Fitting a nanobody to GrpE

A methionine, flexible and oily, lies on a strand of the bacterial co-chaperone GrpE with other methionines close by. Around them are polar side chains, exposed backbone and a glutamate on a loop. This patch of GrpE, from Pseudomonadota, is our target, and the binder is a nanobody.

Target sequence: MANDEHKDDAQAAEDTEAPQEQQAEFNPATLLKQLEEAQGEAREYWDKLVRSQAELENLRKRMKRDVEQAHKYALEKFAGELLPVRDSLEMGLDAAQGEADVNKIREGTELTLKMLVQAMAKQGIEEVDPEGERFDPERHQAMSMQENAELEPNTVMTVMQKGYVLNDRLLRPAMVIVSRAPAAEPPASQDPGAGQ

Starting nanobody: EVQLVESGGGLVQAGGSLRLSCAASGFTLSGYITTWYRQAPGKEREWVAAISTIGRIKYADSVKGRFTISRDNSKNTVYLQMNSLKPEDTAVYYCNVYDQPGPNEIVQYWGQGTQVTVSS

Here is the predicted structure of the unmutated complex.
Amino acid sequence: MANDEHKDDAQAAEDTEAPQEQQAEFNPATLLKQLEEAQGEAREYWDKLVRSQAELENLRKRMKRDVEQAHKYALEKFAGELLPVRDSLEMGLDAAQGEADVNKIREGTELTLKMLVQAMAKQGIEEVDPEGERFDPERHQAMSMQENAELEPNTVMTVMQKGYVLNDRLLRPAMVIVSRAPAAEPPASQDPGAGQ
Amino acid sequence: EVQLVESGGGLVQAGGSLRLSCAASGFTLSGYITTWYRQAPGKEREWVAAISTIGRIKYADSVKGRFTISRDNSKNTVYLQMNSLKPEDTAVYYCNVYDQPGPNEIVQYWGQGTQVTVSS
Repeated sequence: MANDEHKDDAQAAEDTEAPQEQQAEFNPATLLKQLEEAQGEAREYWDKLVRSQAELENLRKRMKRDVEQAHKYALEKFAGELLPVRDSLEMGLDAAQGEADVNKIREGTELTLKMLVQAMAKQGIEEVDPEGERFDPERHQAMSMQENAELEPNTVMTVMQKGYVLNDRLLRPAMVIVSRAPAAEPPASQDPGAGQ
Repeated sequence: EVQLVESGGGLVQAGGSLRLSCAASGFTLSGYITTWYRQAPGKEREWVAAISTIGRIKYADSVKGRFTISRDNSKNTVYLQMNSLKPEDTAVYYCNVYDQPGPNEIVQYWGQGTQVTVSS
């Protein structure tokens, strides 16, 4: 039948027939041709579906492998940025042997810390140091709440330990002391927005 | 394996002094924020003082000027020097460290406490 597609008798005979297209559709020869065309399209779509499924599966396998490689070598860039920091620390310790100048040691330590901060920043690690800001439970952990008449309630008074984030993910919260309203003043009826 | 042991509590007259110790085993204290808390009978546990990993120190207002927190890294121990003690300072004193086993998980590890009694 595929080799016989040039024997299209129904096509040659029907193009000049009556203007009513509806009769052509109910004709057995026309219906058989329409069925064959529909079956041909179904096979074609099936073949496209199978090829697309194969391509999708190949892509999923490649993506799985790429993710595994990314995890295996995820630290490579950061480790490379840390090596100069480590070398600088080692040089600083060597220079501190014997009669070292305290000011030069301090200067070397400051430079090394700056290098470390820059290495961290290049990899998306940013510090959270919220002194004077409003307490944020998503980034801060309160160690205590202390009465303070000079600050609005829930203001970070002291940062005991800085927090850090990596590309919007919390690595650790800032550990803070937070303000609260003085207990000796009963102004609850005078300030309905603070606790009401 | 991880333990905090407080010591140095006792009975003392008002105006007297005591020095509390918090000795750690199974981990290094300098890597953690170490905190003293106290709990008087019938009251909630109250924060007293803290020392950070870099040595930043903060006190509760009720003890500022009378208490001094310090750390001896060679002995893996944190101290609380308590001077000018008042009857209101009577409590069980607890040593505590803050640990972070996961990014959004802060856990406090507590010692068993040491009793401080200040008589009038």

All structures and binding effects here come from computer prediction, and none has been measured. Numbering runs sequentially along each chain, without an antibody scheme. Every swap is in the nanobody, and each variant is compared with the template, the best design so far.

In CDR2, the second binding loop, the binder's K58 rests against target M160. Does K58I sacrifice binding strength?

Prediction: Yes, strength is sacrificed. Isoleucine keeps M160 and adds target I177, while a hydrogen bond from the binder's framework Y37 to the backbone of target M143 disappears. Extra greasy contact is evidently not enough, and this spot may prefer a side chain with a polar end.

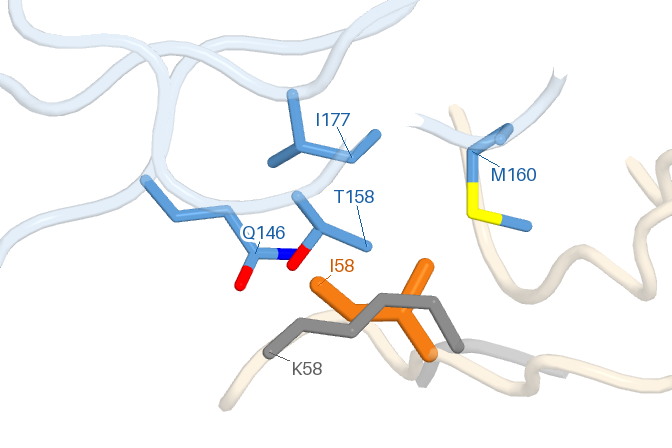
K58I near target M160 and I177, with the old side chain in gray, the new one in orange and target residues in blue. Here and below, any dashes link polar atoms that lie close in one sampled model; the text goes by what most predictions agree on, which may be fewer bonds.

Besides K58 on target M160, the binder has Y98 in CDR3 lying on target M143 and M175, with P103 and N104 grazing the stretch around target L170. What's the binding outcome of K58L+Y98L+P103A+N104F?

Prediction: A large reduction. The model finds no convincing placement for the nanobody. Losing the tyrosine ring could matter, but the swaps cannot be separated.

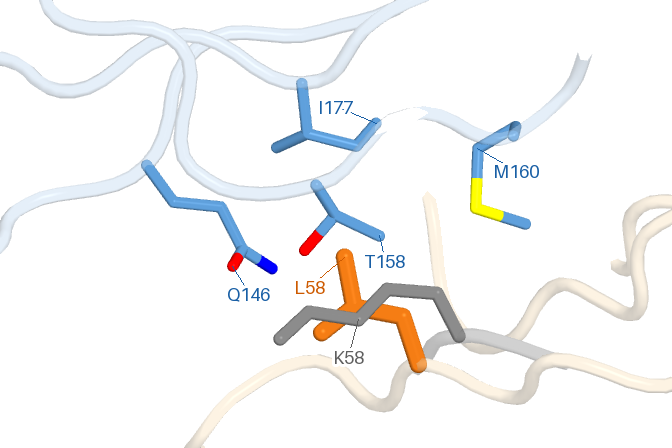
K58L beside target Q146, T158, M160 and I177.

The binder's T53, in CDR2, only brushes target Q161. Does the T53S variant hold on to the target more tightly?

Prediction: Seemingly not; its grip stays similar. Serine makes the same faint contact, so threonine's methyl group probably contributes little.

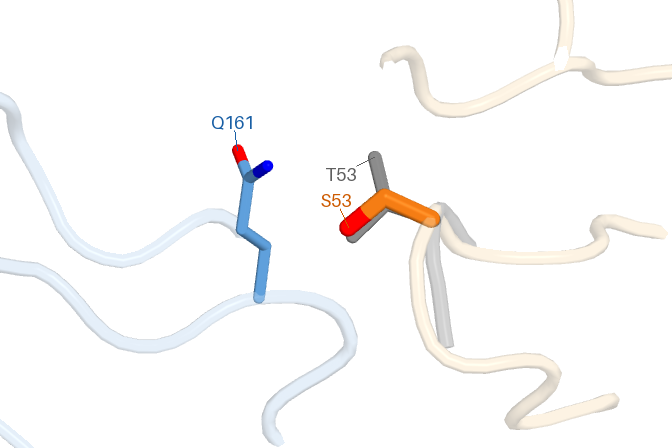
T53S next to target Q161.

In CDR1, the binder's I33 nestles against target M143, Q161 and M175. In CDR2, I51 skims target M160, T53 skims Q161, and I57 has no lasting contact. If you tried I33S+I51F+T53I+I57Y, what would you anticipate for binding?

Prediction: A steep decline, with no reliable docking. A small polar serine would cover the methionines poorly, though the bulkier CDR2 residues could also be responsible.

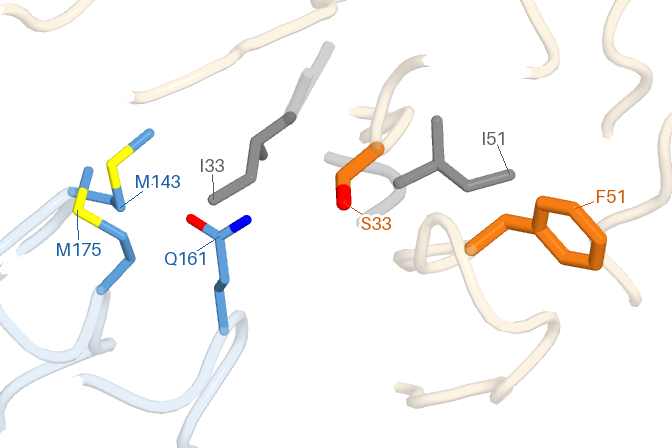
I33S and I51F, with target M143, Q161 and M175.

The binder's T35 and I51 lightly touch target M143 and M160, respectively. S52 sits more firmly on M160, and Y98 covers M143 and M175. How does T35S+I51E+S52H+Y98R affect affinity?

Prediction: Affinity decreases sharply, and the model cannot settle on a complex. Bringing charges toward a methionine-rich surface is plausibly costly, although no swap is isolated.

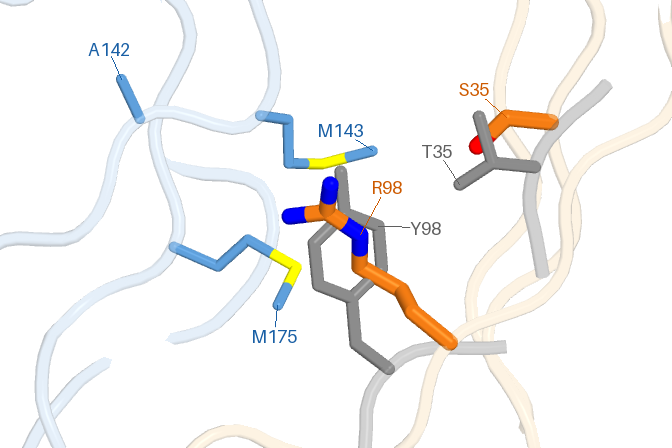
Y98R and T35S near target A142, M143 and M175.

The binder's S30, in CDR1, makes no consistent contact with GrpE. Does S30G sacrifice binding strength?

Prediction: No, strength is preserved. Glycine also stays clear of the target. The bond from binder Y37 to target M143 vanishes again, which suggests that its loss alone does not explain the K58I result.

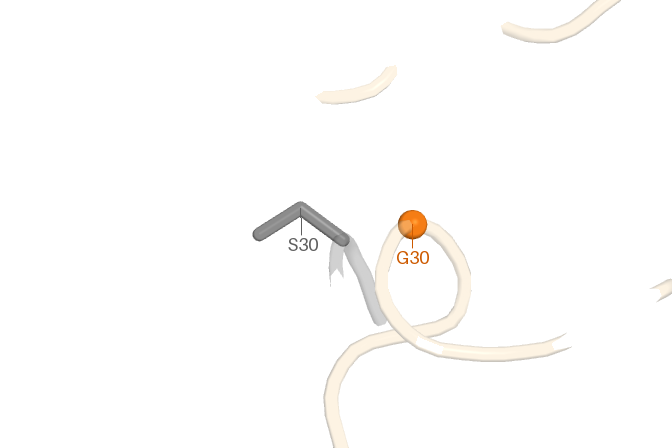
S30G, with no target residue close enough to draw.

Next door, the binder's L29 also stands apart from the target. What's the binding outcome of L29I?

Prediction: No meaningful shift. Isoleucine finds no contact either, and the loop presumably accepts one similar hydrophobe for another.

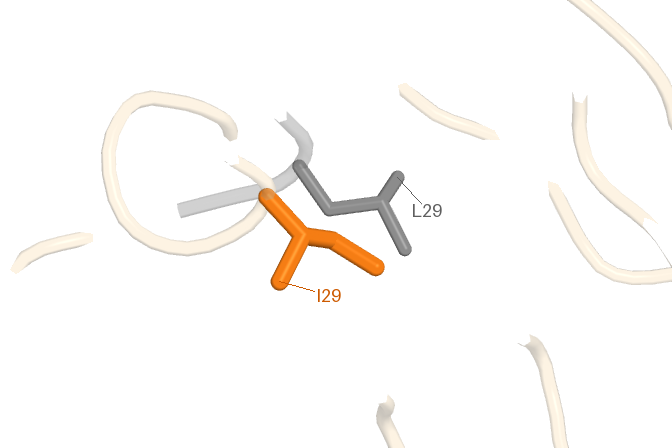
L29I, with no target residue in drawing range.

The binder's R56 forms a salt bridge with target E131 and hydrogen-bonds to the V159 backbone. Binder Q100 bonds to the backbone of target L171 and leans on R172, Y98 covers its methionines, and L29 remains out of reach. Does the L29F+R56I+Y98I+Q100R variant hold on more tightly?

Prediction: Seemingly not; its grip loosens greatly, and no trustworthy pose emerges. Isoleucine cannot pair with E131, the ring at 98 is gone, and the new arginine may repel target R172. Any of these could contribute.

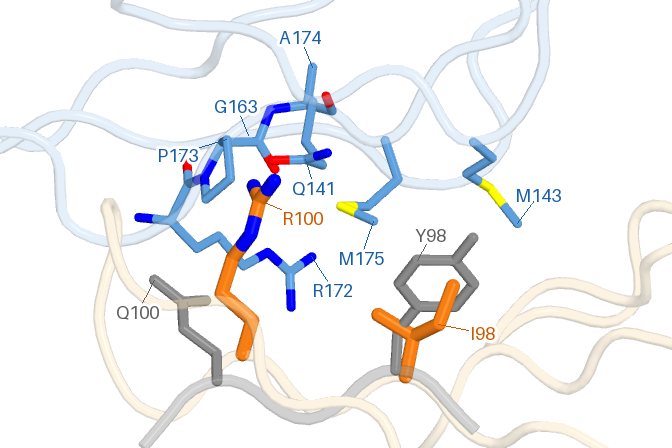
Q100R and Y98I, laid onto the template's pose, near target M143, R172, P173 and M175.

Consider again the binder's I51 at the edge of target M160, R56 paired with target E131, the unengaged I57, and Y98 over target M143 and M175. What would you anticipate for binding from I51D+R56H+I57V+Y98L?

Prediction: A severe decline, again without a dependable pose. Histidine is shorter than arginine and mostly neutral, leucine lacks tyrosine's flat face, and aspartate at 51 might unsettle the fold. Their shares are unknown.

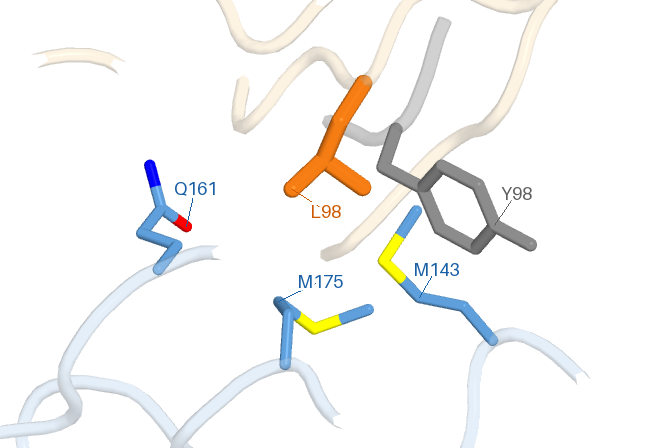
Y98L with target M143, Q161 and M175.

In CDR3, the binder's N104 just reaches target L170. What does N104D do to affinity?

Prediction: No discernible effect. Aspartate keeps the glancing contact, and its charge probably stays comfortable in water at the rim.

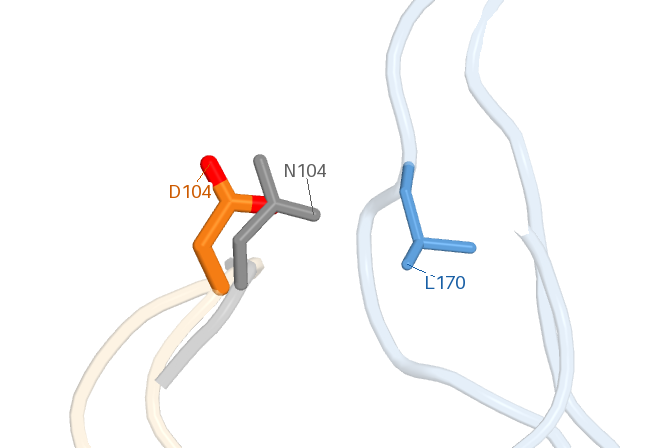
N104D beside target L170.

Along CDR2, the binder's S52 and K58 flank target M160, R56 engages target E131 and V159, and I57 has no steady partner. Does S52G+R56K+I57T+K58H sacrifice binding strength?

Prediction: No, strength improves, and this variant becomes the template. H58 fits against target M157, T158 and I177 and hydrogen-bonds to T158. K56 keeps the E131 salt bridge and lies along T158, while G52 and T57 make only light contact. Binder T53 gains a backbone-to-backbone hydrogen bond with target M160 and settles against Q161.

Elsewhere, binder Q100 trades target L171 and R172 for P173, and the Y37 bond is lost. CDR2 seems to sit more snugly along the target strand, but the credit belongs to the swaps as a group.

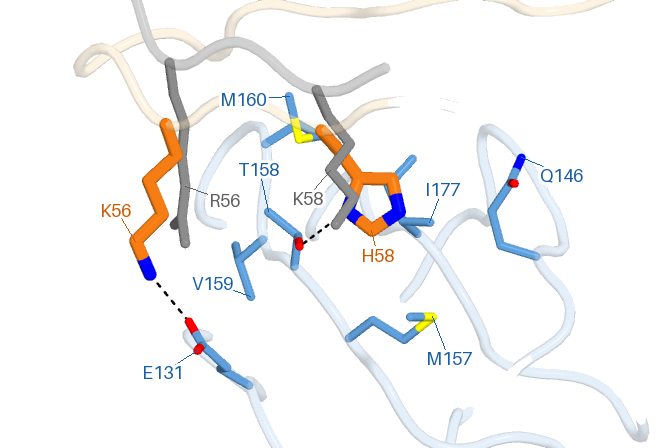
K58H and R56K among target E131, M157, T158, M160 and I177.

The binder's H58 now touches target M157, T158 and I177, with a hydrogen bond to T158. What's the binding outcome of H58M?

Prediction: A reduction. Methionine retains M157 and I177 but loses T158, bond included. Together with K58I, this suggests that position 58 benefits from a polar group as well as bulk.

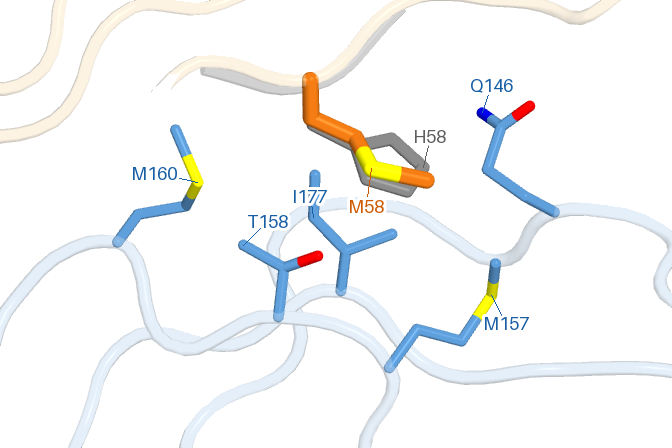
H58M near target M157, T158, M160 and I177.

In this template, the binder's G52 grazes target M160, Y98 rests on target M175, P103 meets target L171, and I106 has no stable contact. Does the G52L+Y98W+P103A+I106R variant hold on more tightly?

Prediction: Seemingly not; its grip loosens markedly. W98 spreads over target Q141, M143 and M175, and R106 reaches Q141, P173 and M175, while L52 and A103 make only faint contact. The pose shifts, giving binder E44 a salt bridge to target R180 but pulling binder I33 off the methionines. The added bulk may be displacing the nanobody.

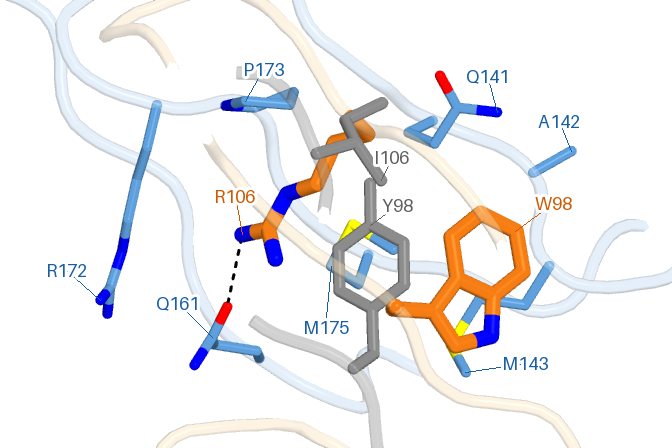
Y98W and I106R with target Q141, M143, P173 and M175.

The binder's Q100 now lies against target P173. If you tried Q100V, what would you anticipate for binding?

Prediction: An improvement, and the swap joins the template. Valine touches both P173 and target M175, and binder I106 comes to rest on target Q141 and M175. A compact nonpolar side chain likely suits this proline and methionine better than an amide does, and may leave room for I106.

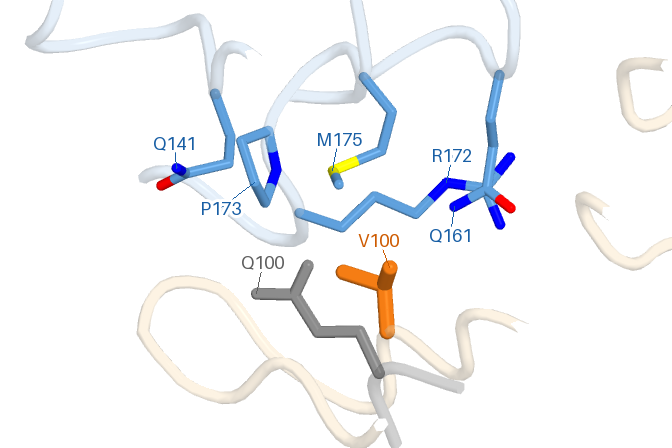
Q100V near target R172, P173 and M175.

The binder's E105, in CDR3, has no persistent partner on GrpE. How does E105D affect affinity?

Prediction: No discernible effect. The shorter acid keeps the charge and likewise stays off the target.

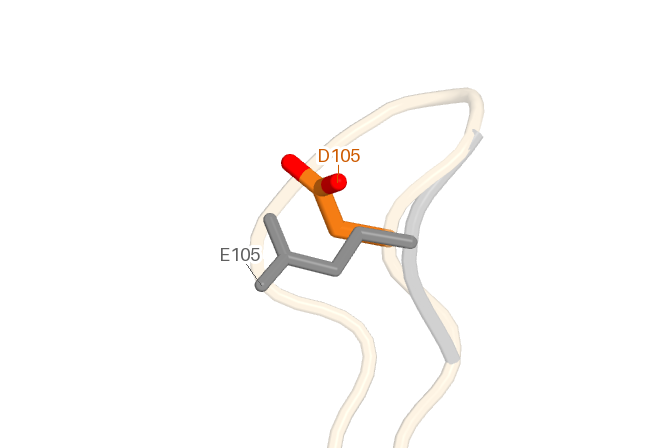
E105D, with no target residue near enough to show.

The binder's Y98 contacts target M143 and M175, and V100 contacts P173 and M175. Farther along, G102 skims target L171 to P173, and P103 sits on L170 and L171. Does Y98W+V100M+G102K+P103D sacrifice binding strength?

Prediction: Yes, a great deal of it. W98 adds target Q141, but M100 loses P173, and neither K102 nor D103 stays on the target. Binder T53 also loses its backbone bond to target M160. Replacing glycine and proline with charged residues may reshape CDR3, though the larger side chains at 98 and 100 are suspects too.

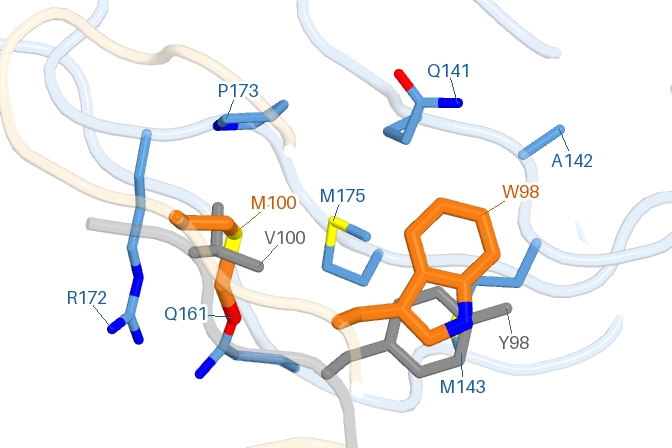
Y98W and V100M with target Q141, M143, P173 and M175.

The binder's G31 and T35 brush target Q161 and M143, respectively. K56 pairs with target E131 and touches T158, while V100 spans target P173 and M175. What's the binding outcome of G31N+T35G+K56H+V100I?

Prediction: A large reduction. N31 gains a backbone hydrogen bond to target Q161 and H56 bonds to the V159 backbone, but the salt bridge is gone. G35 loses contact, I100 misses P173, and the binder's framework W47 lets go of target S144 and I177. The new bonds apparently cannot offset these scattered losses.

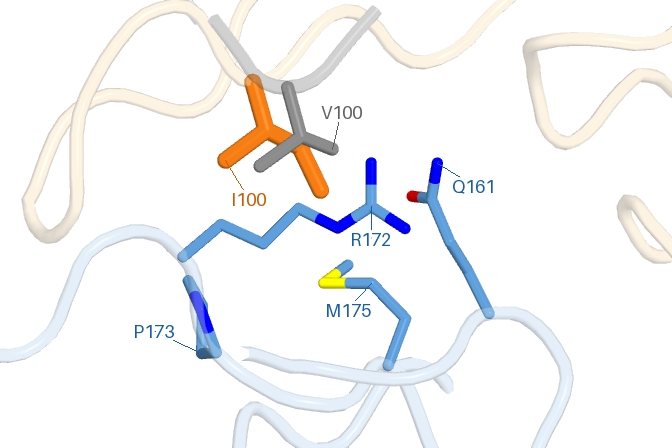
V100I near target Q161, R172, P173 and M175.

The binder's T53 now shares a backbone hydrogen bond with target M160 and presses against Q161. In this setting, does the T53S variant hold on more tightly?

Prediction: Seemingly not; its grip stays similar. Serine keeps both interactions, as might be expected when the bond uses only main-chain atoms. The template keeps threonine.

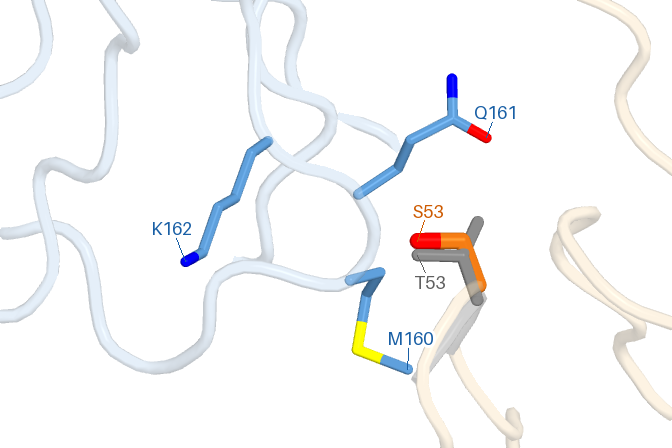
T53S beside target M160, Q161 and K162.

The best design overall carries S52G+R56K+I57T+K58H+Q100V. It is predicted to bind far better than the starting nanobody, with moderate confidence in the modelled interface.

Final nanobody: EVQLVESGGGLVQAGGSLRLSCAASGFTLSGYITTWYRQAPGKEREWVAAIGTIGKTHYADSVKGRFTISRDNSKNTVYLQMNSLKPEDTAVYYCNVYDVPGPNEIVQYWGQGTQVTVSS

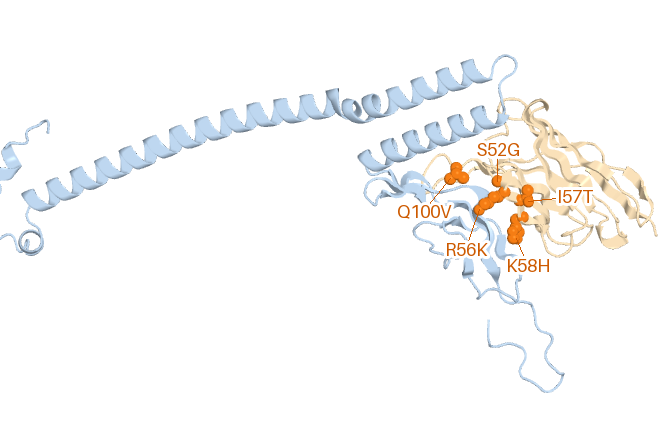
The final complex, with GrpE in pale blue, the nanobody in pale orange and the changed side chains as orange spheres.

The predictions favor a close nonpolar fit over GrpE's methionines. Binder I33 and Y98 cover target M143 and M175, valine at 100 spans P173 and M175, and I106 adds to that cluster. At the sides, binder W47 lies over target S144, Q146 and I177, and P103 meets L170 and L171. Every variant replacing Y98 fares much worse in the model, but all carry other swaps, so keeping tyrosine is a cautious inference.

Along CDR2, the predictions favor a positive charge at 56 for target E131, a histidine at 58 that can both pack and hydrogen-bond to target T158, and threonine or serine at 53, where the backbone pairs with target M160. Modest swaps at binder positions 29, 30, 104 and 105 are expected to change little. The model argues against a purely hydrophobic residue at 58 and, less directly, against giving up the salt bridge or crowding CDR3 with larger or charged side chains where it meets the target.